Client: Which surface of the target, a bacterial phosphoesterase, does the binder cover?

Consultant: A mostly helical patch, with hydrophobic side chains bordered by charged ones. All structures and outcomes here are computed predictions, and real binding may differ.

Client: The target sequence is: MNDSLEQQPFIELPAPCCRIGVLSDTHRRLPEAVFSLFADVQHIIHAGDIGDWDIVLSLQTLAPVTAVYGNCDDYRVRRHCPLQQTLRVNGLTVQVTHISQEAPEEAPESLQKIQIYGHSHVASIQHFGSTLFINPGSISRPRQDQRPSVALLQVDGEQPPRAEILSLR

The starting minibinder, our first incumbent, is: QYYPPGMSPSEILRRRIRRLYERSNGGTPSRVELAMAVHRELREIYRRNRDDDGRDFDDPDDFSDDELRELRDIIRRFQ

Modelled complex:
């Protein structure tokens, strides 16, 4: 009952180059391959359905972690992270929420906006308008013919942001 | 469980990390090796009763806020 009354402000990540690991839907299991896939990241975003908070502690060994909770997370996770989080990365707005409701808010005429989400367990990178939508899929519980996956996001401020899906096996 | 009775989660994690550094002989473990070791130890501590299948009505032990702070501080010192 604690953190449902609080919404996080912007978190500003340091410049100049930021390579961000993105994962979601771990559901209490974190395959060790993630640590190699994220070896060079400067920040990690977990887009919800974490399962056990110790997963976040483990990821924090590699880099700082921003996490939001998902619909399957209970009090043991929800007391540590918000429903939604916004980051500022090299002048670009990055929003994180487990379930994407719709198109982004009426952002001012900013260069680009990134929206990170999860829930479906289906990896996806899509451009719509001035927004880049990223679902990293699930590293532990992909659905149907999907492979376990994460995403890497590069925001260096001088080039357009780049995202790619990394699939296991 | 293989850690002695009464040892706190922080003490267990410190010992695991120290042993990893001792095995490295004149080098430091890679960040990936450290992260895997931390993950394995945290899973063992956090889920110690899940392998029993006997945990039924009590929630699994969760780290207290003080324990989480201590574990996070340990992890930061070895980054």
């Amino acid at each position: 009952m604690n953190d449902s009354l609080e919404q996080q402000p912007f978190i500003e990540l340091p410049a100049p180059c930021c390579r961000i690991g993105v994962l979601s839907d771990t559901h209490r299991r974190l395959p060790e391959a993630v640590f190699s896939l994220f070896a060079d990241v400067q920040h990690i975003i977990h887009a919800g359905d974490i399962g056990d908070w110790d997963i976040v502690l483990s990821l924090q060994t590699l880099a700082p972690v921003t996490a939001v909770y998902g619909n399957c997370d209970d009090y043991r996770v929800r007391r540590h992270c918000p429903l939604q989080q916004t980051l500022r990365v090299n002048g670009l707005t990055v929003q994180v929420t487990h379930i994407s409701q719709e198109a982004p808010e009426e952002a001012p005429e900013s260069l680009q906006k990134i929206q990170i989400y999860g829930h479906s367990h289906v990896a996806s990178i899509q451009h719509f308008g001035s927004t880049l939508f990223i679902n990293p899929g699930s590293i532990s519980r992909p659905r149907q013919d999907q492979r376990p996956s994460v995403a890497l996001l590069q925001v260096d401020g001088e080039q357009p942001p780049r995202a790619e899906i990394l699939s296991l096996r | 469980q293989y850690y002695p009775p009464g040892m706190s989660p922080s003490e267990i994690l410190r010992r695991r990390i120290r042993r990893l550094y001792e095995r490295s002989n004149g080098g430091t473990p890679s960040r990936v090796e450290l992260a895997m070791a931390v993950h394995r130890e945290l899973r063992e501590i956090y889920r110690r009763n899940r392998d029993d299948d006997g945990r039924d009505f009590d929630d699994p032990d969760d780290f207290s806020d003080d324990e989480l702070r201590e574990l996070r501080d340990i992890i930061r010192r070895f980054q």

Take A35Q/R47N/D65L/L68R. Binder Ala35 sits against target Phe35, Thr61 and Leu62, Asp65 pairs with target Arg79, Leu68 meets target Trp53 and Leu57, and Arg47 has no steady partner. Is predicted binding better or worse?

Consultant: Far worse, with no reliable placement. Polar groups at hydrophobic contacts and a lost salt bridge could all contribute.

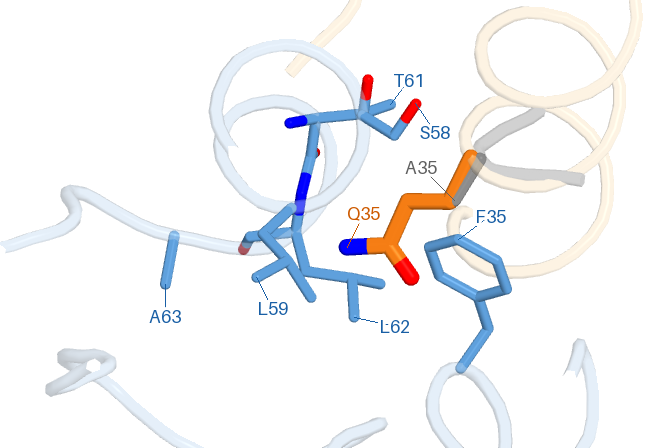
A35Q on the earlier pose near target Phe35, Thr61 and Leu62, with the old side chain gray, the new orange and target residues blue. In every panel, a dashed line is a polar contact in that particular model; the description keeps to bonds found in a majority of the models.

Client: In M36A/D61I, the binder's second-helix Met36 touches target Glu32 and Phe35, while loop residue Asp61 has no regular contact. Does this compromise predicted binding?

Consultant: No, it's a large improvement and becomes the incumbent. Ala36 keeps Glu32, Ile61 grazes target Leu57, and the binder shifts. Less bulk may let the helix reseat, but neither change is isolated.

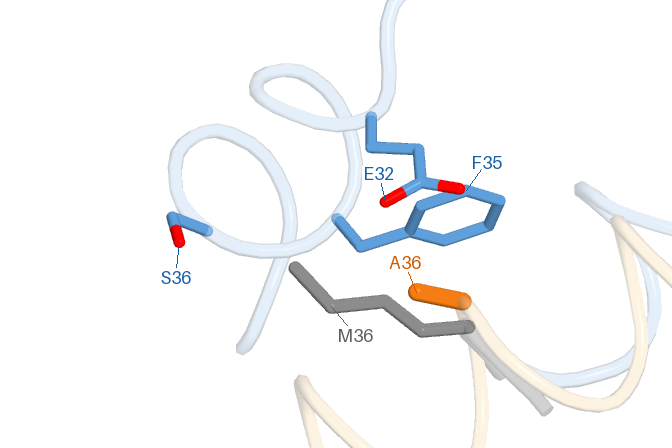
M36A beside target Glu32, Phe35 and Ser36.

Client: L68N/R72W alters the third helix. Binder Leu68 touches target Gln60; Arg72 hydrogen-bonds to that residue's backbone and lies along target Gln60 through Pro64. Describe the predicted consequence.

Consultant: Decline, and a large one. The binder moves, Asn68 hydrogen-bonds to target His80, and Trp72 keeps only Gln60. The new bond may not repay the lost packing.

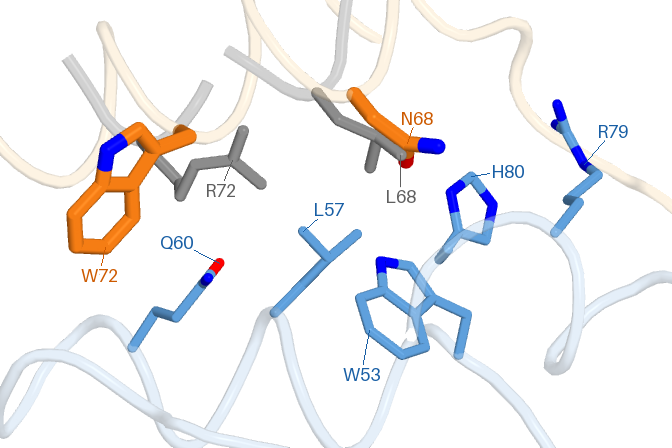
L68N/R72W near target Trp53, Leu57, Gln60 and His80, with the old binder overlaid on the new pose.

Client: For L42A/Y46R, binder Leu42 rests on target Leu57 and Ser58, and Tyr46 on target Asp54 and Leu57. Better or worse in the prediction?

Consultant: Far worse. Arg46 forms a salt bridge with Asp54, but Ala42 loses contact and the pose shifts. Alanine is probably too short to cover Leu57.

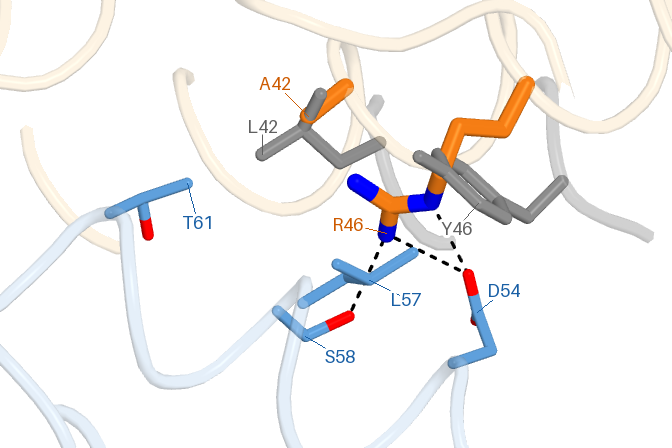
L42A/Y46R near target Asp54, Leu57 and Ser58, with the old binder overlaid on the new pose.

Client: Binder Phe57, in the loop, touches target Tyr75 and Arg76, and its backbone bonds to target Arg79. Binder Arg76 hydrogen-bonds to target Leu62's backbone. Does F57M/R76K compromise modelled binding?

Consultant: No, it roughly matches the incumbent, which stays. Met57 only brushes Tyr75 and Arg79, and Lys76 has no steady partner, so the old contacts seem dispensable.

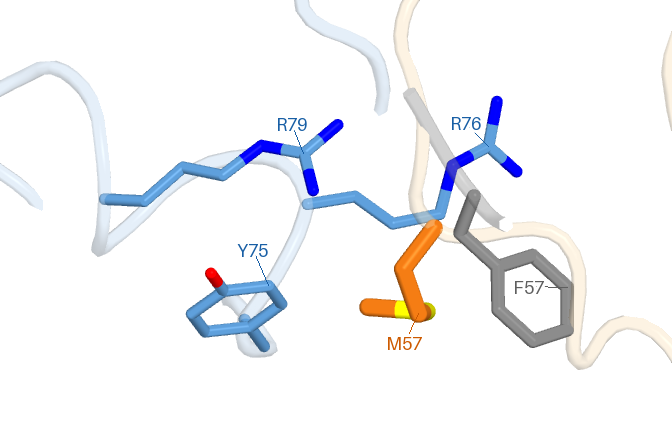
F57M near target Tyr75, Arg76 and Arg79.

Client: In V38L/R43Y, binder Val38 touches target Thr61, while Arg43 pairs with target Asp52 and Asp54 and bonds to target Arg28's backbone. The expected effect, briefly?

Consultant: A steep decline. Leu38 retains Thr61, but Tyr43 hardly reaches Arg28 or Asp54. Removing the positive charge from that acidic pair is the likelier cause.

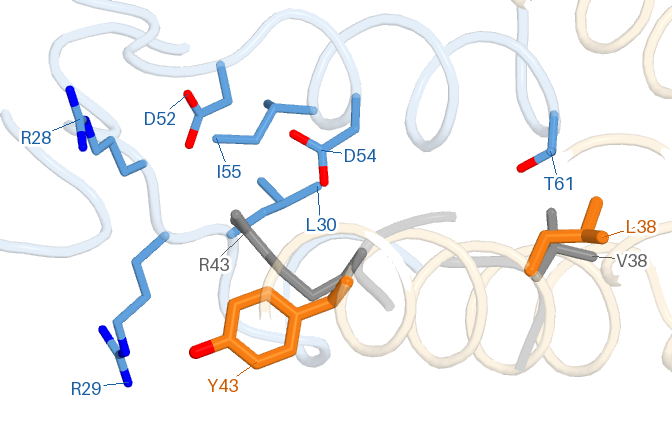
V38L/R43Y near target Arg28, Asp52, Asp54 and Thr61.

Client: L42M/Y46F returns to the binder residues covering target Asp54, Leu57 and Ser58. Is binding predicted to be better or worse?

Consultant: Worse. Both keep their partners, so contacts don't explain it. Leucine's branched shape or tyrosine's hydroxyl may matter.

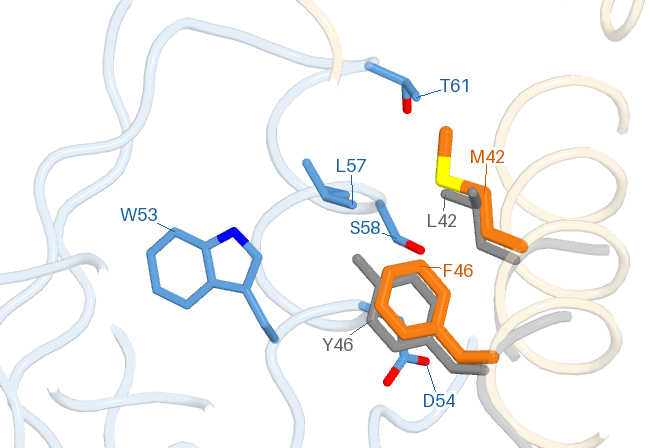
L42M/Y46F against target Asp54, Leu57 and Ser58.

Client: Consider V32L/L42N/R50M/F57Y. Binder Val32 touches target Phe35 and Ser36; Arg50 pairs with target Asp52, near positive target Arg28 and Arg76. Binder Leu42 and Phe57 sit as before. Does it compromise predicted binding?

Consultant: Yes, severely, and no dependable pose emerges. Polar asparagine against target Leu57 is one suspect among these changes.

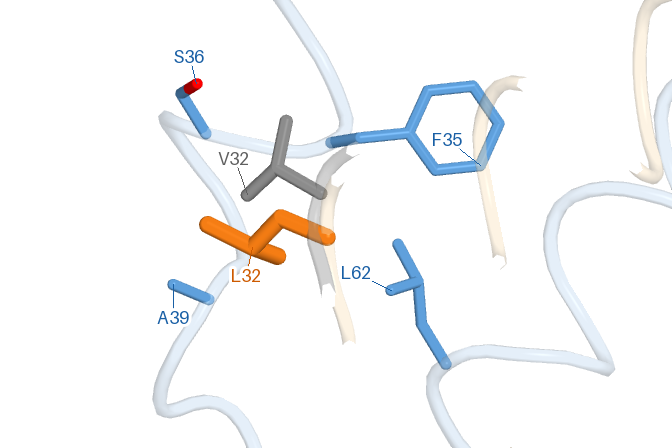
V32L near target Phe35, Ser36 and Ala39.

Client: In D58E/I61Q, binder Asp58 just brushes target Arg79, as Ile61 does target Leu57. A verdict on the predicted effect?

Consultant: Decline. Neither replacement holds a contact, and the binder slips toward its starting arrangement. Isoleucine may help position the loop, though it isn't changed alone.

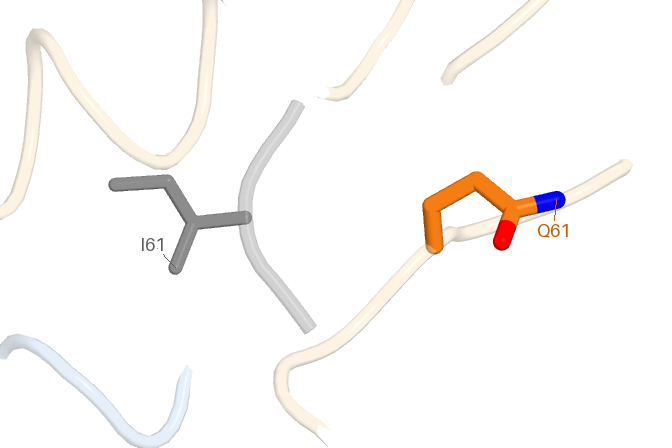
I61Q, with the old binder overlaid on the new pose.

Client: A35I/F57S changes binder Ala35, now against target Phe35, and Phe57, by target Tyr75, Arg76 and Arg79. Does computed binding come out better or worse?

Consultant: Neither; it looks about equal, so the incumbent stays. Ile35 adds target Leu62, while Ser57 barely reaches Arg79. There seems to be room for a larger hydrophobe at 35, unless the effects cancel.

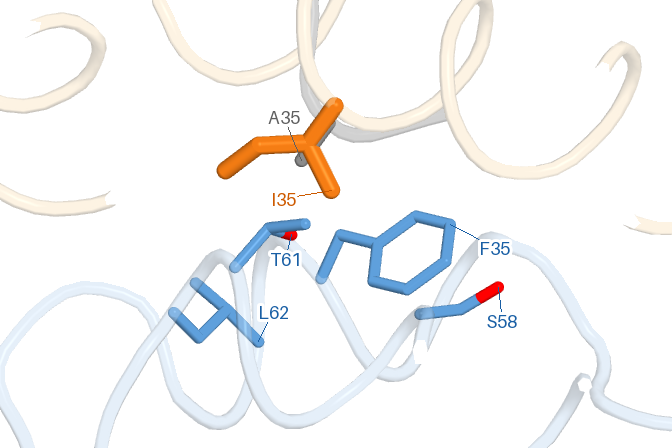
A35I near target Phe35 and Leu62.

Client: In R18E/E44D/D53A/R72W, only binder Arg72 has steady contacts, along target Gln60 through Pro64. Does this compromise expected binding?

Consultant: No, it's an improvement, and all these changes carry forward. Trp72 rests on Gln60, and a shift brings binder Arg31 onto target Leu62 and Val32 onto target Ala39. The other replacements make no steady contact, so credit is uncertain. Since tryptophan is tolerated here, L68N looks the likelier culprit earlier.

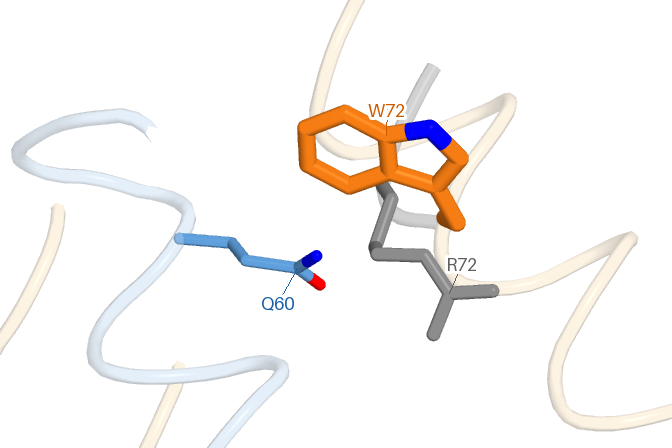
R72W beside target Gln60, with the old binder overlaid on the new pose.

Client: For V32Q/Q79L, binder Val32 touches target Phe35, Ser36 and Ala39, and terminal Gln79 bonds to target Gln60's backbone. The modelled consequence?

Consultant: None to speak of, so the incumbent stays. Gln32 keeps Phe35 and Ala39, and Leu79 settles on target Thr61, perhaps trading a hydrogen bond for comparable packing.

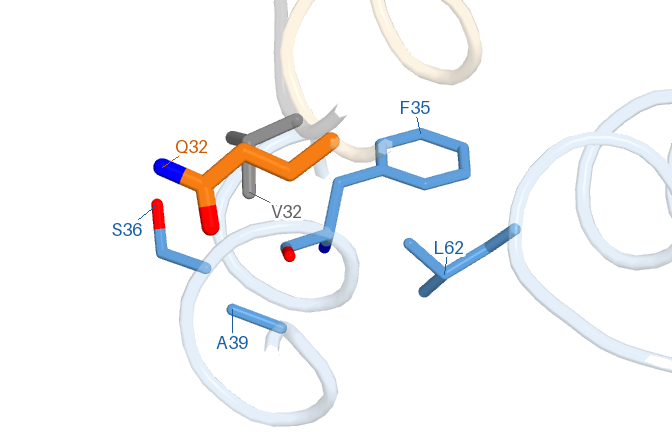
V32Q near target Phe35, Ser36 and Ala39.

Client: Now A35G/R40Q/R43Q/P60Q. Binder Ala35 touches target Phe35, Thr61 and Leu62; Arg40 pairs with target Glu32, Arg43 with target Asp52 and Asp54; Pro60 meets target Arg76. Better or worse, as predicted?

Consultant: Far worse, without a trustworthy pose. The glutamines cannot form the arginines' salt bridges, and glycine may loosen the helix.

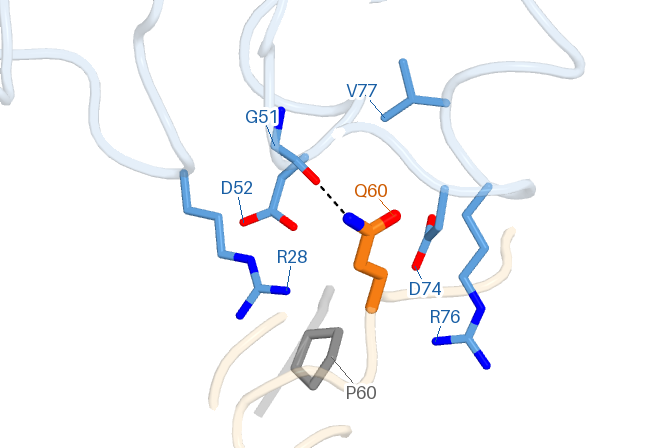
P60Q near target Arg28, Asp52 and Arg76.

Client: In L34R/A36L/L42S/W72F, the binder residues touch, respectively, target Thr61, Glu32 and Phe35, Asp54 and Leu57, and Gln60. Is predicted binding compromised?

Consultant: Yes, greatly, and the binder's placement is uncertain. Lost hydrophobic packing at 34 and 42, or renewed bulk at 36, could be responsible.

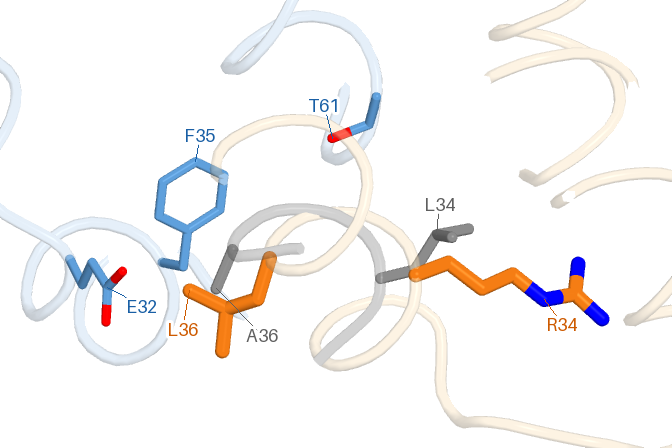
L34R/A36L near target Glu32, Phe35 and Thr61.

Client: For N49K/Q79M, binder Asn49 has no regular partner, and Gln79 bonds to target Gln60's backbone. Sum up the predicted effect.

Consultant: Improvement, making this the incumbent. Met79 lies on target Thr61, while Lys49 stays free. Binder His39 gains a hydrogen bond to target Leu30's backbone, and Tyr46 one to target Arg28. Leucine also reached Thr61 without a net gain, so that contact alone may not explain it.

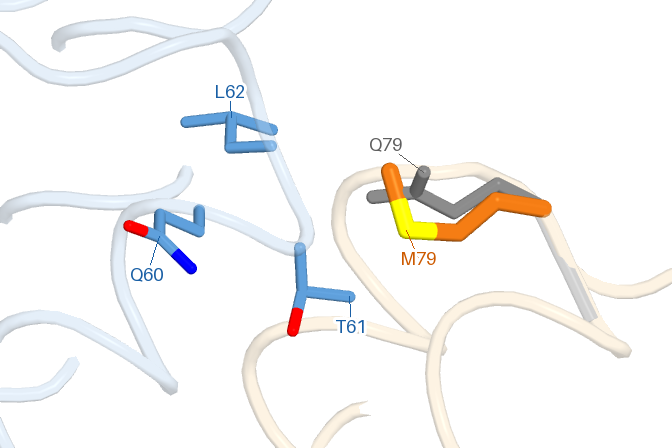
Q79M near target Gln60, Thr61 and Leu62.

Client: In the loop variant R55L/D62P, binder Arg55 has no steady contact, while Asp62 touches target Arg76 and pairs with target Arg79. Is expected binding better or worse?

Consultant: Worse. Pro62 keeps Arg76 but loses the salt bridge, and Leu55 finds no partner. Lost charge pairing or an altered loop shape may be the cost.

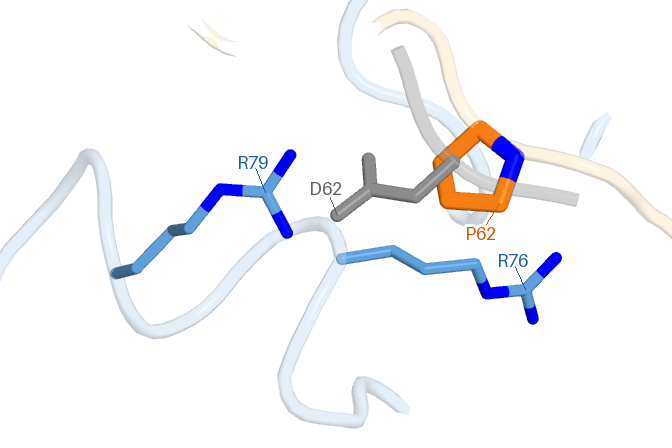
D62P beside target Arg76 and Arg79.

Client: Take V32I/V38I/R43M/M79R. Binder Val32 touches target Phe35 and Ala39, Val38 grazes target Thr61, Met79 rests on it, and Arg43 pairs with target Asp52 and Asp54. Does it compromise computed binding?

Consultant: Yes, heavily; no credible pose is found. Methionine cannot balance the aspartates' charge, which again suggests Arg43 matters.

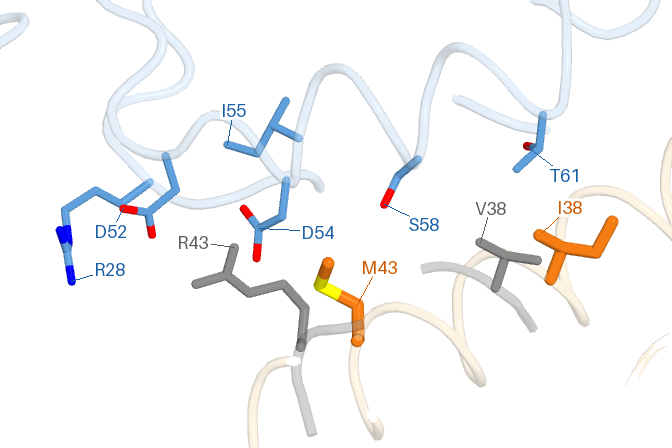
V38I/R43M near target Asp52, Asp54 and Thr61.

Client: In E41Q/R55L, neither binder residue steadily touches the target. The predicted consequence?

Consultant: Decline, a large one. Leu55 skims target Arg76 and the pose shifts, pulling binder Leu34 and Ala35 off target Thr61. Direct contacts don't explain the shift. Both variants carrying R55L decline, so Arg55 may support the loop.

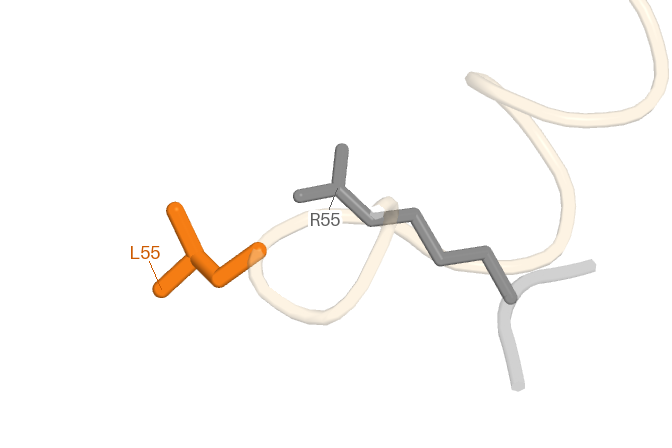
R55L, with the old binder overlaid on the new pose.

Client: Which design is best overall?

Consultant: The one carrying R18E/M36A/E44D/N49K/D53A/D61I/R72W/Q79M, predicted to bind far better than the start, with a confidently modelled interface. Its sequence is: QYYPPGMSPSEILRRRIERLYERSNGGTPSRVELAAAVHRELRDIYRRKRDDAGRDFDDPIDFSDDELRELWDIIRRFM

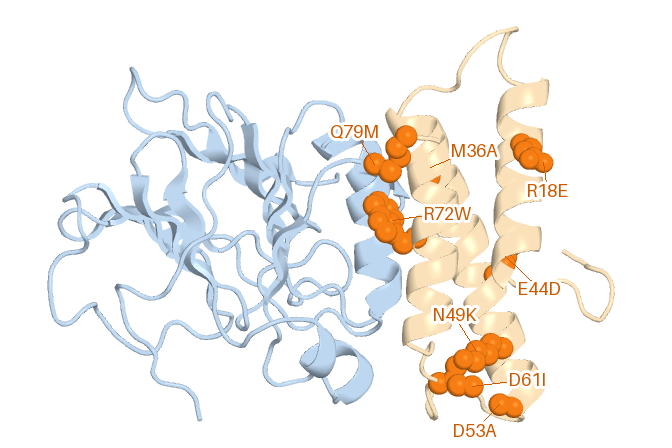
The final complex, with the target pale blue, the binder pale orange and side chains that differ from the start as orange spheres.

Client: What does this target want from a binder?

Consultant: The predictions favor hydrophobic cover for target Phe35, Leu57, Thr61 and Leu62, supplied by binder Val32, Leu34, Ala35, Leu42, Leu68, Ile75 and Met79. They favor alanine at 36 and isoleucine at 61, as a pair, and accept tryptophan at 72.

Around that core, they favor matched charges: binder Arg40 against target Glu32, Arg43 against target Asp52 and Asp54, and Asp62 and Asp65 against target Arg79. Binder His39, never varied, hydrogen-bonds to target Leu30 and Ser58, and Tyr46 to target Arg28.

Binder positions 32 and 57 look more forgiving. The predictions argue against replacing Leu42, neutralizing Arg43, making Leu68 polar or putting leucine at 55, though each was changed only alongside other residues.